# Minibinder mutations against a Mumia polyketide cyclase/dehydrase/lipid transport protein

The starting design is a helical minibinder of 79 residues that lays its third and fourth helices against the target, a polyketide cyclase/dehydrase/lipid transport protein from Mumia. All structures and outcomes here are computed predictions, untested by experiment.

Target sequence: MPLVDVVDQTYVAVGPERLRARLCDEVALAAVLGPGLAVRCFEDRGRRGKRWRLSGALDGTAEVWLEELAEGTVVHVFVQADPSRSPRSARARRRVEERYHQALSRWVTSVRDELDGSRPVGAAPVPRAGRAAPAPASGTGPERDSVAARSERAGGLDDQPDDE

Starting binder: MSKIEKLKKKLFELFKEFFKDPSDEEVNKVYEEIVSKVNSLADFIRYIQDNFDLDREDERYIIRKFKKAYKEVVEEEEK

Computed backbone of the complex, before any changes:
Amino acid sequence: MPLVDVVDQTYVAVGPERLRARLCDEVALAAVLGPGLAVRCFEDRGRRGKRWRLSGALDGTAEVWLEELAEGTVVHVFVQADPSRSPRSARARRRVEERYHQALSRWVTSVRDELDGSRPVGAAPVPRAGRAAPAPASGTGPERDSVAARSERAGGLDDQPDDE
Amino acid sequence: MSKIEKLKKKLFELFKEFFKDPSDEEVNKVYEEIVSKVNSLADFIRYIQDNFDLDREDERYIIRKFKKAYKEVVEEEEK
Repeated sequence: MPLVDVVDQTYVAVGPERLRARLCDEVALAAVLGPGLAVRCFEDRGRRGKRWRLSGALDGTAEVWLEELAEGTVVHVFVQADPSRSPRSARARRRVEERYHQALSRWVTSVRDELDGSRPVGAAPVPRAGRAAPAPASGTGPERDSVAARSERAGGLDDQPDDE
Repeated sequence: MSKIEKLKKKLFELFKEFFKDPSDEEVNKVYEEIVSKVNSLADFIRYIQDNFDLDREDERYIIRKFKKAYKEVVEEEEK
């Protein structure tokens, strides 16, 4: 089982062609994953994305899969790799995987925000005291939530058509 | 009932799984926010991402359920 085993999904209300230009760029991926990394595409699926071999600081594979859905795209990011230097403790290994996962998630989210980020869902609500937390079953106690960010709206973003 | 309204209804029922022991008032308040603010799939996902502290597994679960609801609504309209 690779130490870094990232599976990430983000919905972006942008078509796959524009997302491919930003997310299937080997230079961008290498910058996200850190120095000392060679990234080689071994499968180019066109508008559906790419798969890469990673070598150097990480050894394994990465993939971006762009799945069309409604007016946008589900962006899937997969990384299955071992760092060249393995941490010894389970906690340190989990922190390494979390670091890579957060970097990849921030990357996709920053692209989303650049391409579709100024289109608000109406006036964004002020964060609620006592907000609902993810609780799949009764009796599960959630961690304390962070305050949700307020965003200001600039005009000119895509309105998505009814897909009828 | 419109396609978007059918979709909102299906997704809201699914999303109720994410409330922690909610009162009926809390559930209705979120429903009214969704009805008033959500006009597309992107709006629904954006609302969830902006208002809930979801981990990556929760986001994957929501996206999967969203795909299922969307396909069900689309298939009904095409029949």

On and just before binder helix 3, S40, L41 and A42 hydrogen bond to target loop residue E71, while L41 and I45 pack against target strand residue Y11. Binder D43, R46 and Q49 reach the target's R119, G117 and R112, respectively. On helix 4, binder R56, R60 and I63 follow the target strand from V7 to T10, and binder F66, K67 and Y70 gather around target L69.

Each mutant is built on, and compared with, the best design so far, called the template. All mutations are in the binder.

## D21A and Q49P

With D21A and Q49P, the modelled interface deteriorates. Binder D21 is a loop residue with no lasting target contact, whereas Q49, in helix 3, hydrogen bonds to target R112. The mutant cannot be placed reliably on the target. Proline removes the side-chain amide and tends to disrupt helices, making Q49P the likelier cause, though it is not tested alone. Neither mutation is kept.

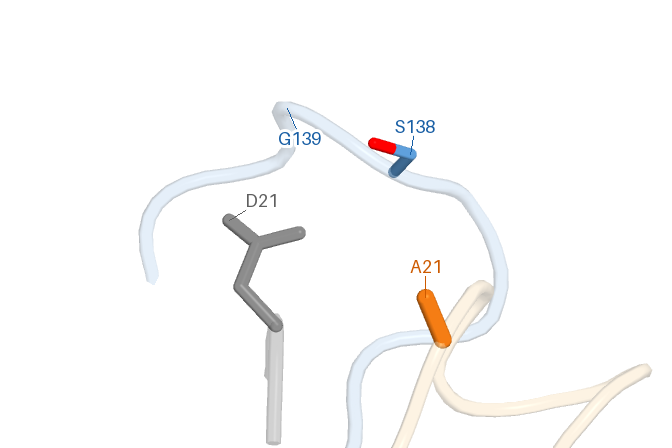
D21A on the template's pose near target S138 and G139, with the old side chain gray, the new one orange and target residues blue. Each close-up shows one of several predicted models, with close polar atoms joined by dashes; a bond that most other predictions lack is treated as absent in the text.

## Y47R

Y47R makes the modelled interface deteriorate. In the template, this helix 3 tyrosine only grazes target V121, yet with arginine the binding mode becomes uncertain. So small a contact does not explain the result; the ring may instead support the binder's own fold. Y47 stays.

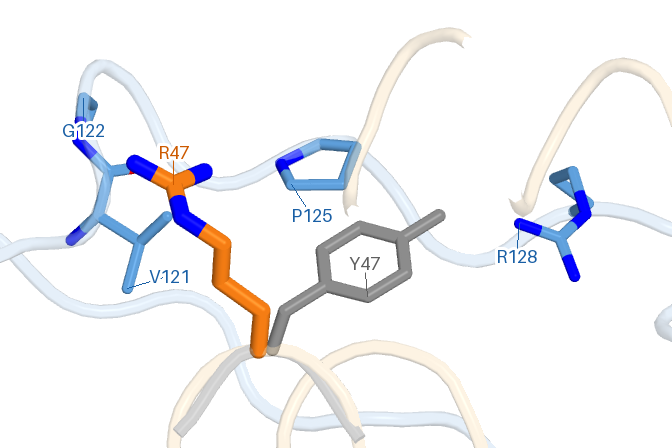
Y47R on the template's pose, with target V121, G122, P125 and R128.

## K37V and K67N

When K37V is paired with K67N, the modelled interface deteriorates. Binder K37, in helix 2, just brushes target V121. Binder K67, in helix 4, packs against target E67 and L69 and forms a salt bridge with E67. No dependable pose emerges for the mutant. A short, neutral asparagine cannot replace that charge pair, a plausible cause that cannot be separated from K37V. Both lysines are retained.

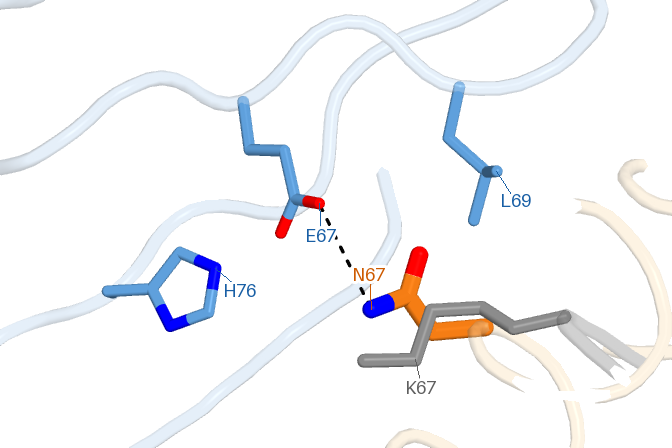
K67N beside target E67, L69 and H76.

## L41A and I63L

L41A with I63L leaves the modelled interface about as good as before, in a different pose. Binder A41 keeps the backbone hydrogen bond to target E71 but loses the leucine's packing on Y11, L69 and A70. In helix 4, binder L63 rests on target Y11, where isoleucine lay against Q9, T10 and V74. The rearrangement may offset the lost packing. The template is unchanged.

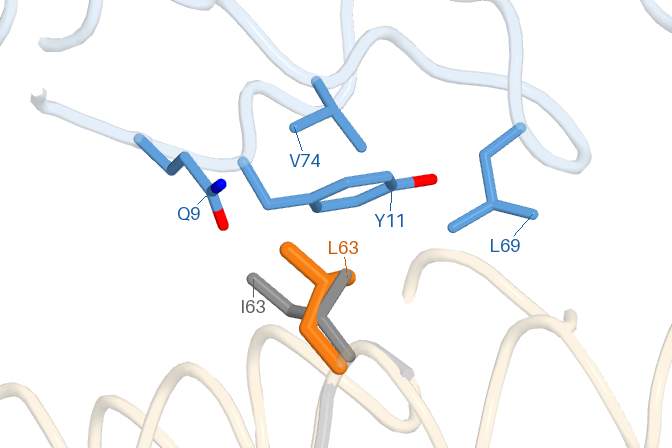
I63L with target Q9, Y11, L69 and V74, the old binder overlaid on the new pose.

## L41F

With L41F alone, the modelled interface improves. The pose shifts, and the phenylalanine packs against target Y11 and A70, without the leucine's contacts to L69 and E71 in this model. A broad aromatic ring probably fits the surface between the tyrosine and the loop better than leucine does. This mutant becomes the template.

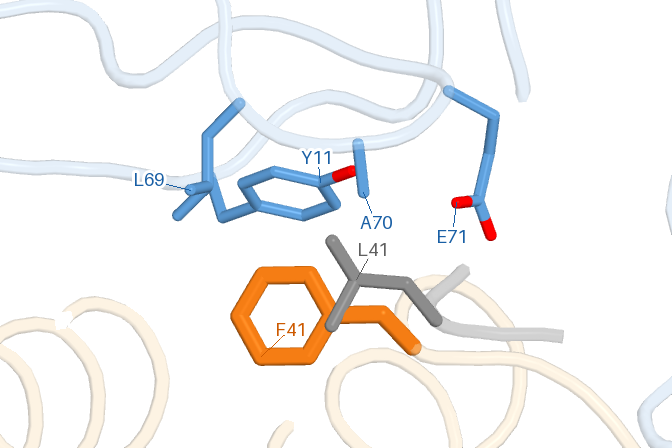
L41F with target Y11, L69, A70 and E71, the old binder overlaid on the new pose.

## A42L and R46I

The combination of A42L and R46I causes the modelled interface to deteriorate sharply. In the template, binder A42 sits against target E71 and hydrogen bonds to it through the backbone. Binder R46, though close to the like-charged target R119, forms a salt bridge with D116, hydrogen bonds to the backbone of D116 and R119, and packs on V121.

The mutant has no trustworthy pose. Leucine may crowd the loop, and isoleucine can supply none of arginine's polar side-chain bonds, so either could be responsible. Both are dropped.

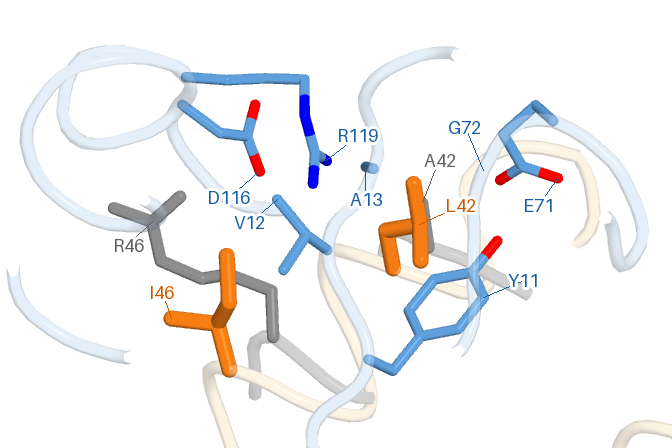
A42L and R46I on the template's pose, with target Y11, A13, E71, D116 and R119.

## R46L and L54M

Under R46L and L54M, the modelled interface deteriorates severely. Binder L54 is a loop residue without a persistent target contact, while leucine at position 46 removes the charge that pairs with target D116. The binder again finds no reliable placement. Both hydrophobic replacements of R46 fare badly, which suggests that its polar bonds matter, although each comes with a second mutation. The template stands.

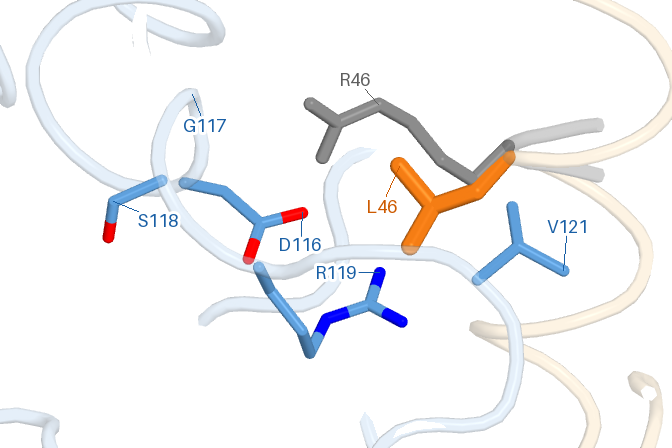
R46L on the template's pose, with target D116, G117, S118, R119 and V121.

## A42D

A42D is enough for the modelled interface to deteriorate greatly. The alanine nestles against target E71, and with aspartate there the pose is unresolved. A carboxylate would likely be repelled by the glutamate, and taken together with A42L, the result suggests little room for a larger side chain. Alanine is kept.

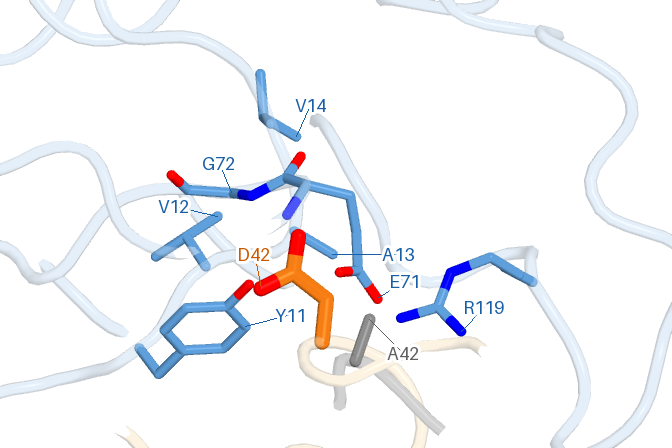
A42D on the template's pose, with target Y11, A13, E71 and R119.

## Y70M

The mutation Y70M makes the modelled interface deteriorate markedly. Binder Y70, in helix 4, covers target L69 and A70, and the methionine mutant cannot be docked with any certainty. Hydrophobicity alone seems insufficient here, perhaps because a flexible chain cannot reproduce the flat face of the ring. The tyrosine remains.

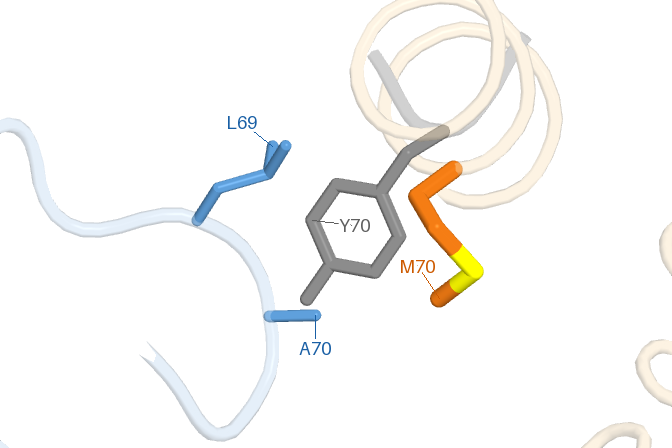
Y70M on the template's pose, with target L69 and A70.

## F52I and R60M

Introducing F52I and R60M improves the modelled interface. Binder loop position 52 makes no sustained target contact with either residue. In helix 4, binder R60 packs against target V7 and Q9; methionine keeps those contacts, adds D8 and forms a backbone hydrogen bond with Q9. As the pose shifts, binder R56 gains packing on target D8 and T10 and a hydrogen bond to T109.

An uncharged side chain may let the helix settle more closely along the strand, though F52I could also contribute. Both mutations enter the template.

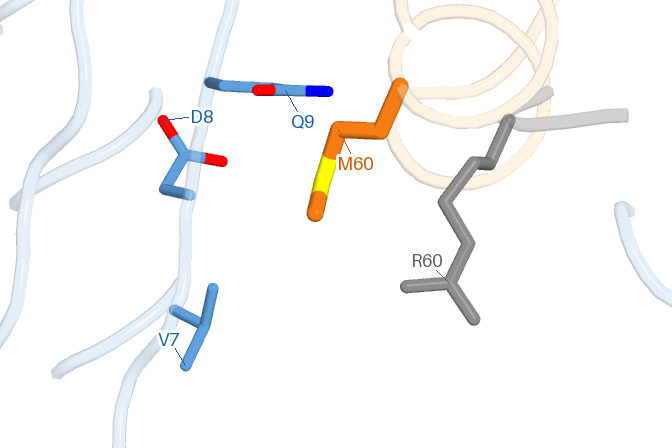
R60M beside target V7, D8 and Q9.

## P22F and I45V

With P22F and I45V together, the modelled interface improves. Binder loop position 22 has no regular target contact before or after, and V45 packs on target Y11 as isoleucine did. In the shifted pose, binder A42 also reaches Y11, and binder Q49 hydrogen bonds to target T10.

There are costs: binder R46 leaves target V121 and nears the positive R112, binder R56 stops packing on target D8, and a backbone hydrogen bond between binder F41 and target E71 is lost. The smaller valine may let helix 3 approach the strand, but its effect is not isolated. Both are carried forward.

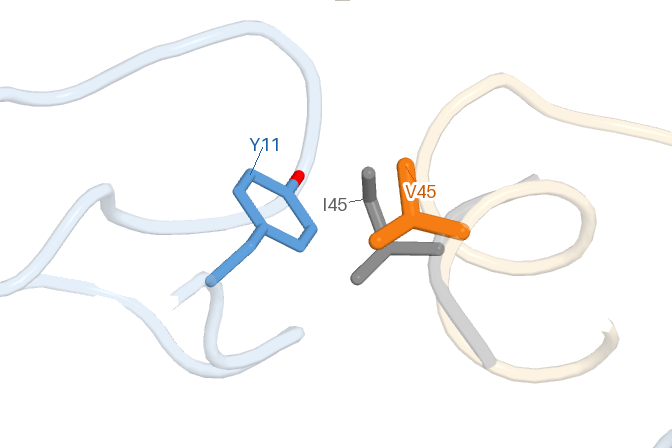
I45V with target Y11, the old binder overlaid on the new pose.

## V30I and E59D

V30I plus E59D causes the modelled interface to deteriorate. The pose shifts, bringing binder I30 in helix 2 into glancing contact with target V126, and binder K37 against target G122. In helix 4, binder D59 preserves the glutamate's hydrogen bond to target T10. Aspartate's shorter reach may constrain the fit, but the contacts offer no clear explanation. Neither is adopted.

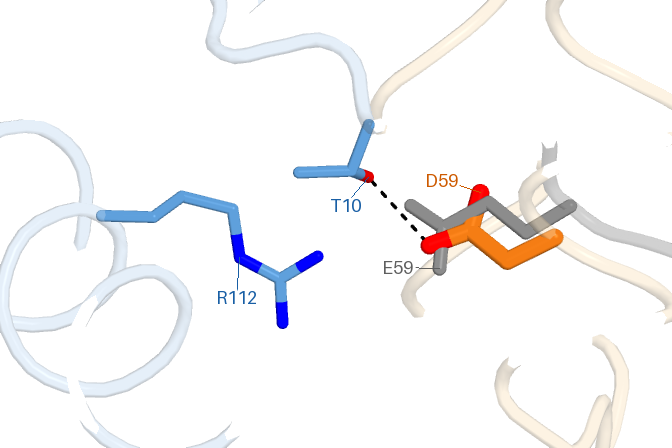
E59D beside target T10 and R112.

## F41L

When F41L restores the original residue, the modelled interface deteriorates. Binder F41 spans target Y11, L69 and A70 in this template, whereas leucine reaches only L69 and A70. Binder A42 also loses Y11 as the pose shifts. New contacts from binder S40, D43 and K67, to target E71, G122 and V74 respectively, evidently do not compensate. Phenylalanine is thus favored over leucine in two backgrounds, probably for its fit against Y11, and it stays.

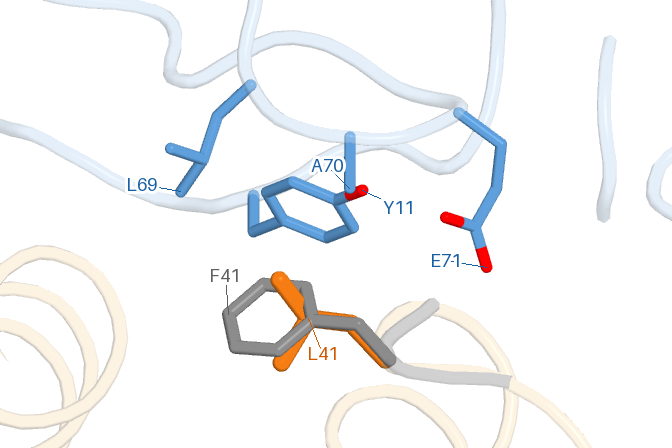
F41L with target Y11, L69, A70 and E71, the old binder overlaid on the new pose.

## D43L and V45F

With D43L and V45F, the modelled interface deteriorates substantially. Binder D43 scarcely meets target V121, while leucine packs against both R119 and V121. Binder F45 still contacts target Y11, and the shifted pose brings binder F66 onto target L69. However, binder F41 loses target L69, and binder Q49 and R56 lose their hydrogen bond and packing, respectively, with target T10.

The bulky ring may push the binder off the strand, which would fit the earlier result with valine, though D43L may share responsibility. The pair is discarded.

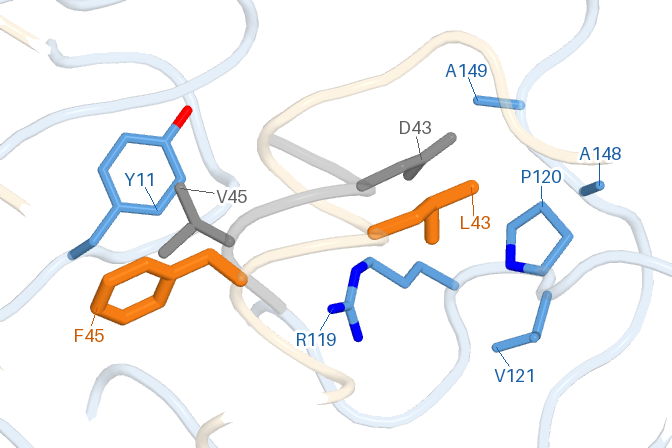
D43L and V45F with target Y11, R119, P120 and V121, the old binder overlaid on the new pose.

## R64M

R64M improves the modelled interface. The arginine in helix 4 makes only a marginal contact with target Q9, whereas methionine packs against it in a shifted pose. As at position 60, a flexible, uncharged side chain appears to suit this strand, and here the mutation is tested alone. M64 joins the template.

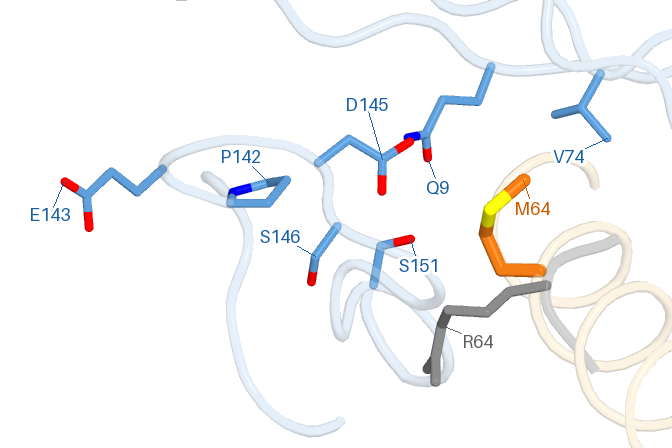
R64M with target Q9 and V74 among the surrounding residues.

## V38A and D53G

After V38A and D53G, the modelled interface improves. Both positions lie in binder loops, and neither holds a target contact before or after, so direct interactions do not account for the gain. The pose shifts, possibly because smaller loop residues let the helices adjust. Both mutations are kept.

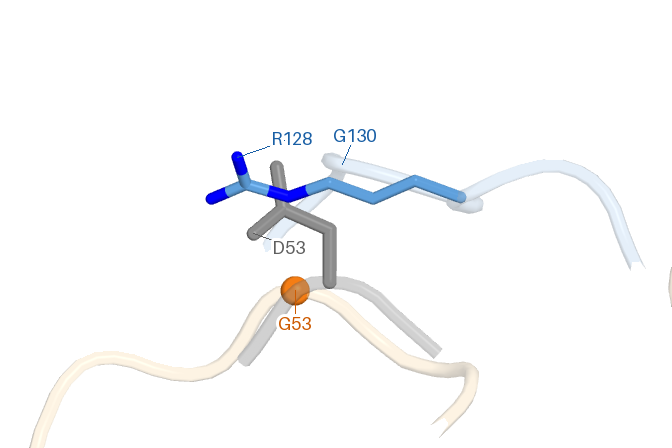
D53G near target R128 and G130.

## What the target favors

The best design carries P22F, V38A, L41F, I45V, F52I, D53G, R60M and R64M. Its modelled interface is far better than that of the starting design and is predicted with confidence.

Final binder: MSKIEKLKKKLFELFKEFFKDFSDEEVNKVYEEIVSKANSFADFVRYIQDNIGLDREDEMYIIMKFKKAYKEVVEEEEK

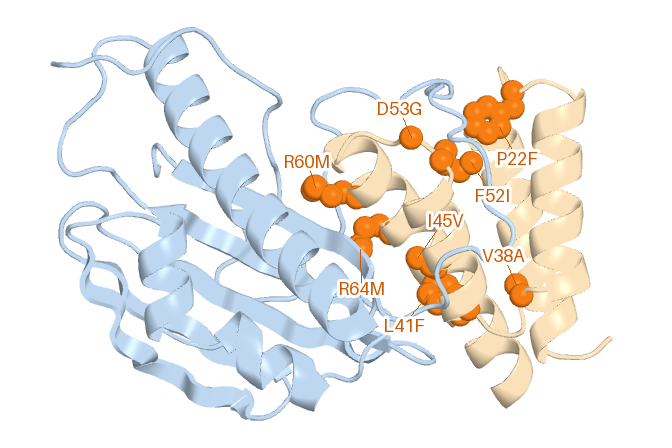
The final complex, with the target pale blue, the binder pale orange and side chains that differ from the start as orange spheres.

The predictions favor nonpolar packing around target Y11, L69 and A70. That means an aromatic residue at binder position 41, tyrosine at 70, a small alanine at 42 and probably a compact side chain such as valine at 45, with I63 also resting on Y11. The backbone of binder residues 41 and 42 hydrogen bonds to target E71. Along target V7 to Q9, methionine is favored over arginine at binder position 64 and, less certainly, at 60.

Polar contacts surround this packing. In the final model, binder R46 pairs with target D116, binder R56 with target D8, binder E59 with target R112, and binder K67 and K71 with target E67. Binder Q49 and E59 also hydrogen bond to target T10. These contacts seem worth preserving, although none is tested by a single mutation.

The predictions argue most directly against aspartate at binder position 42, arginine at 47, methionine at 70 and a return to leucine at 41. Paired mutations also caution against bulk at 42 or 45, hydrophobic replacements for R46, proline at 49 and loss of the positive charge at binder position 67.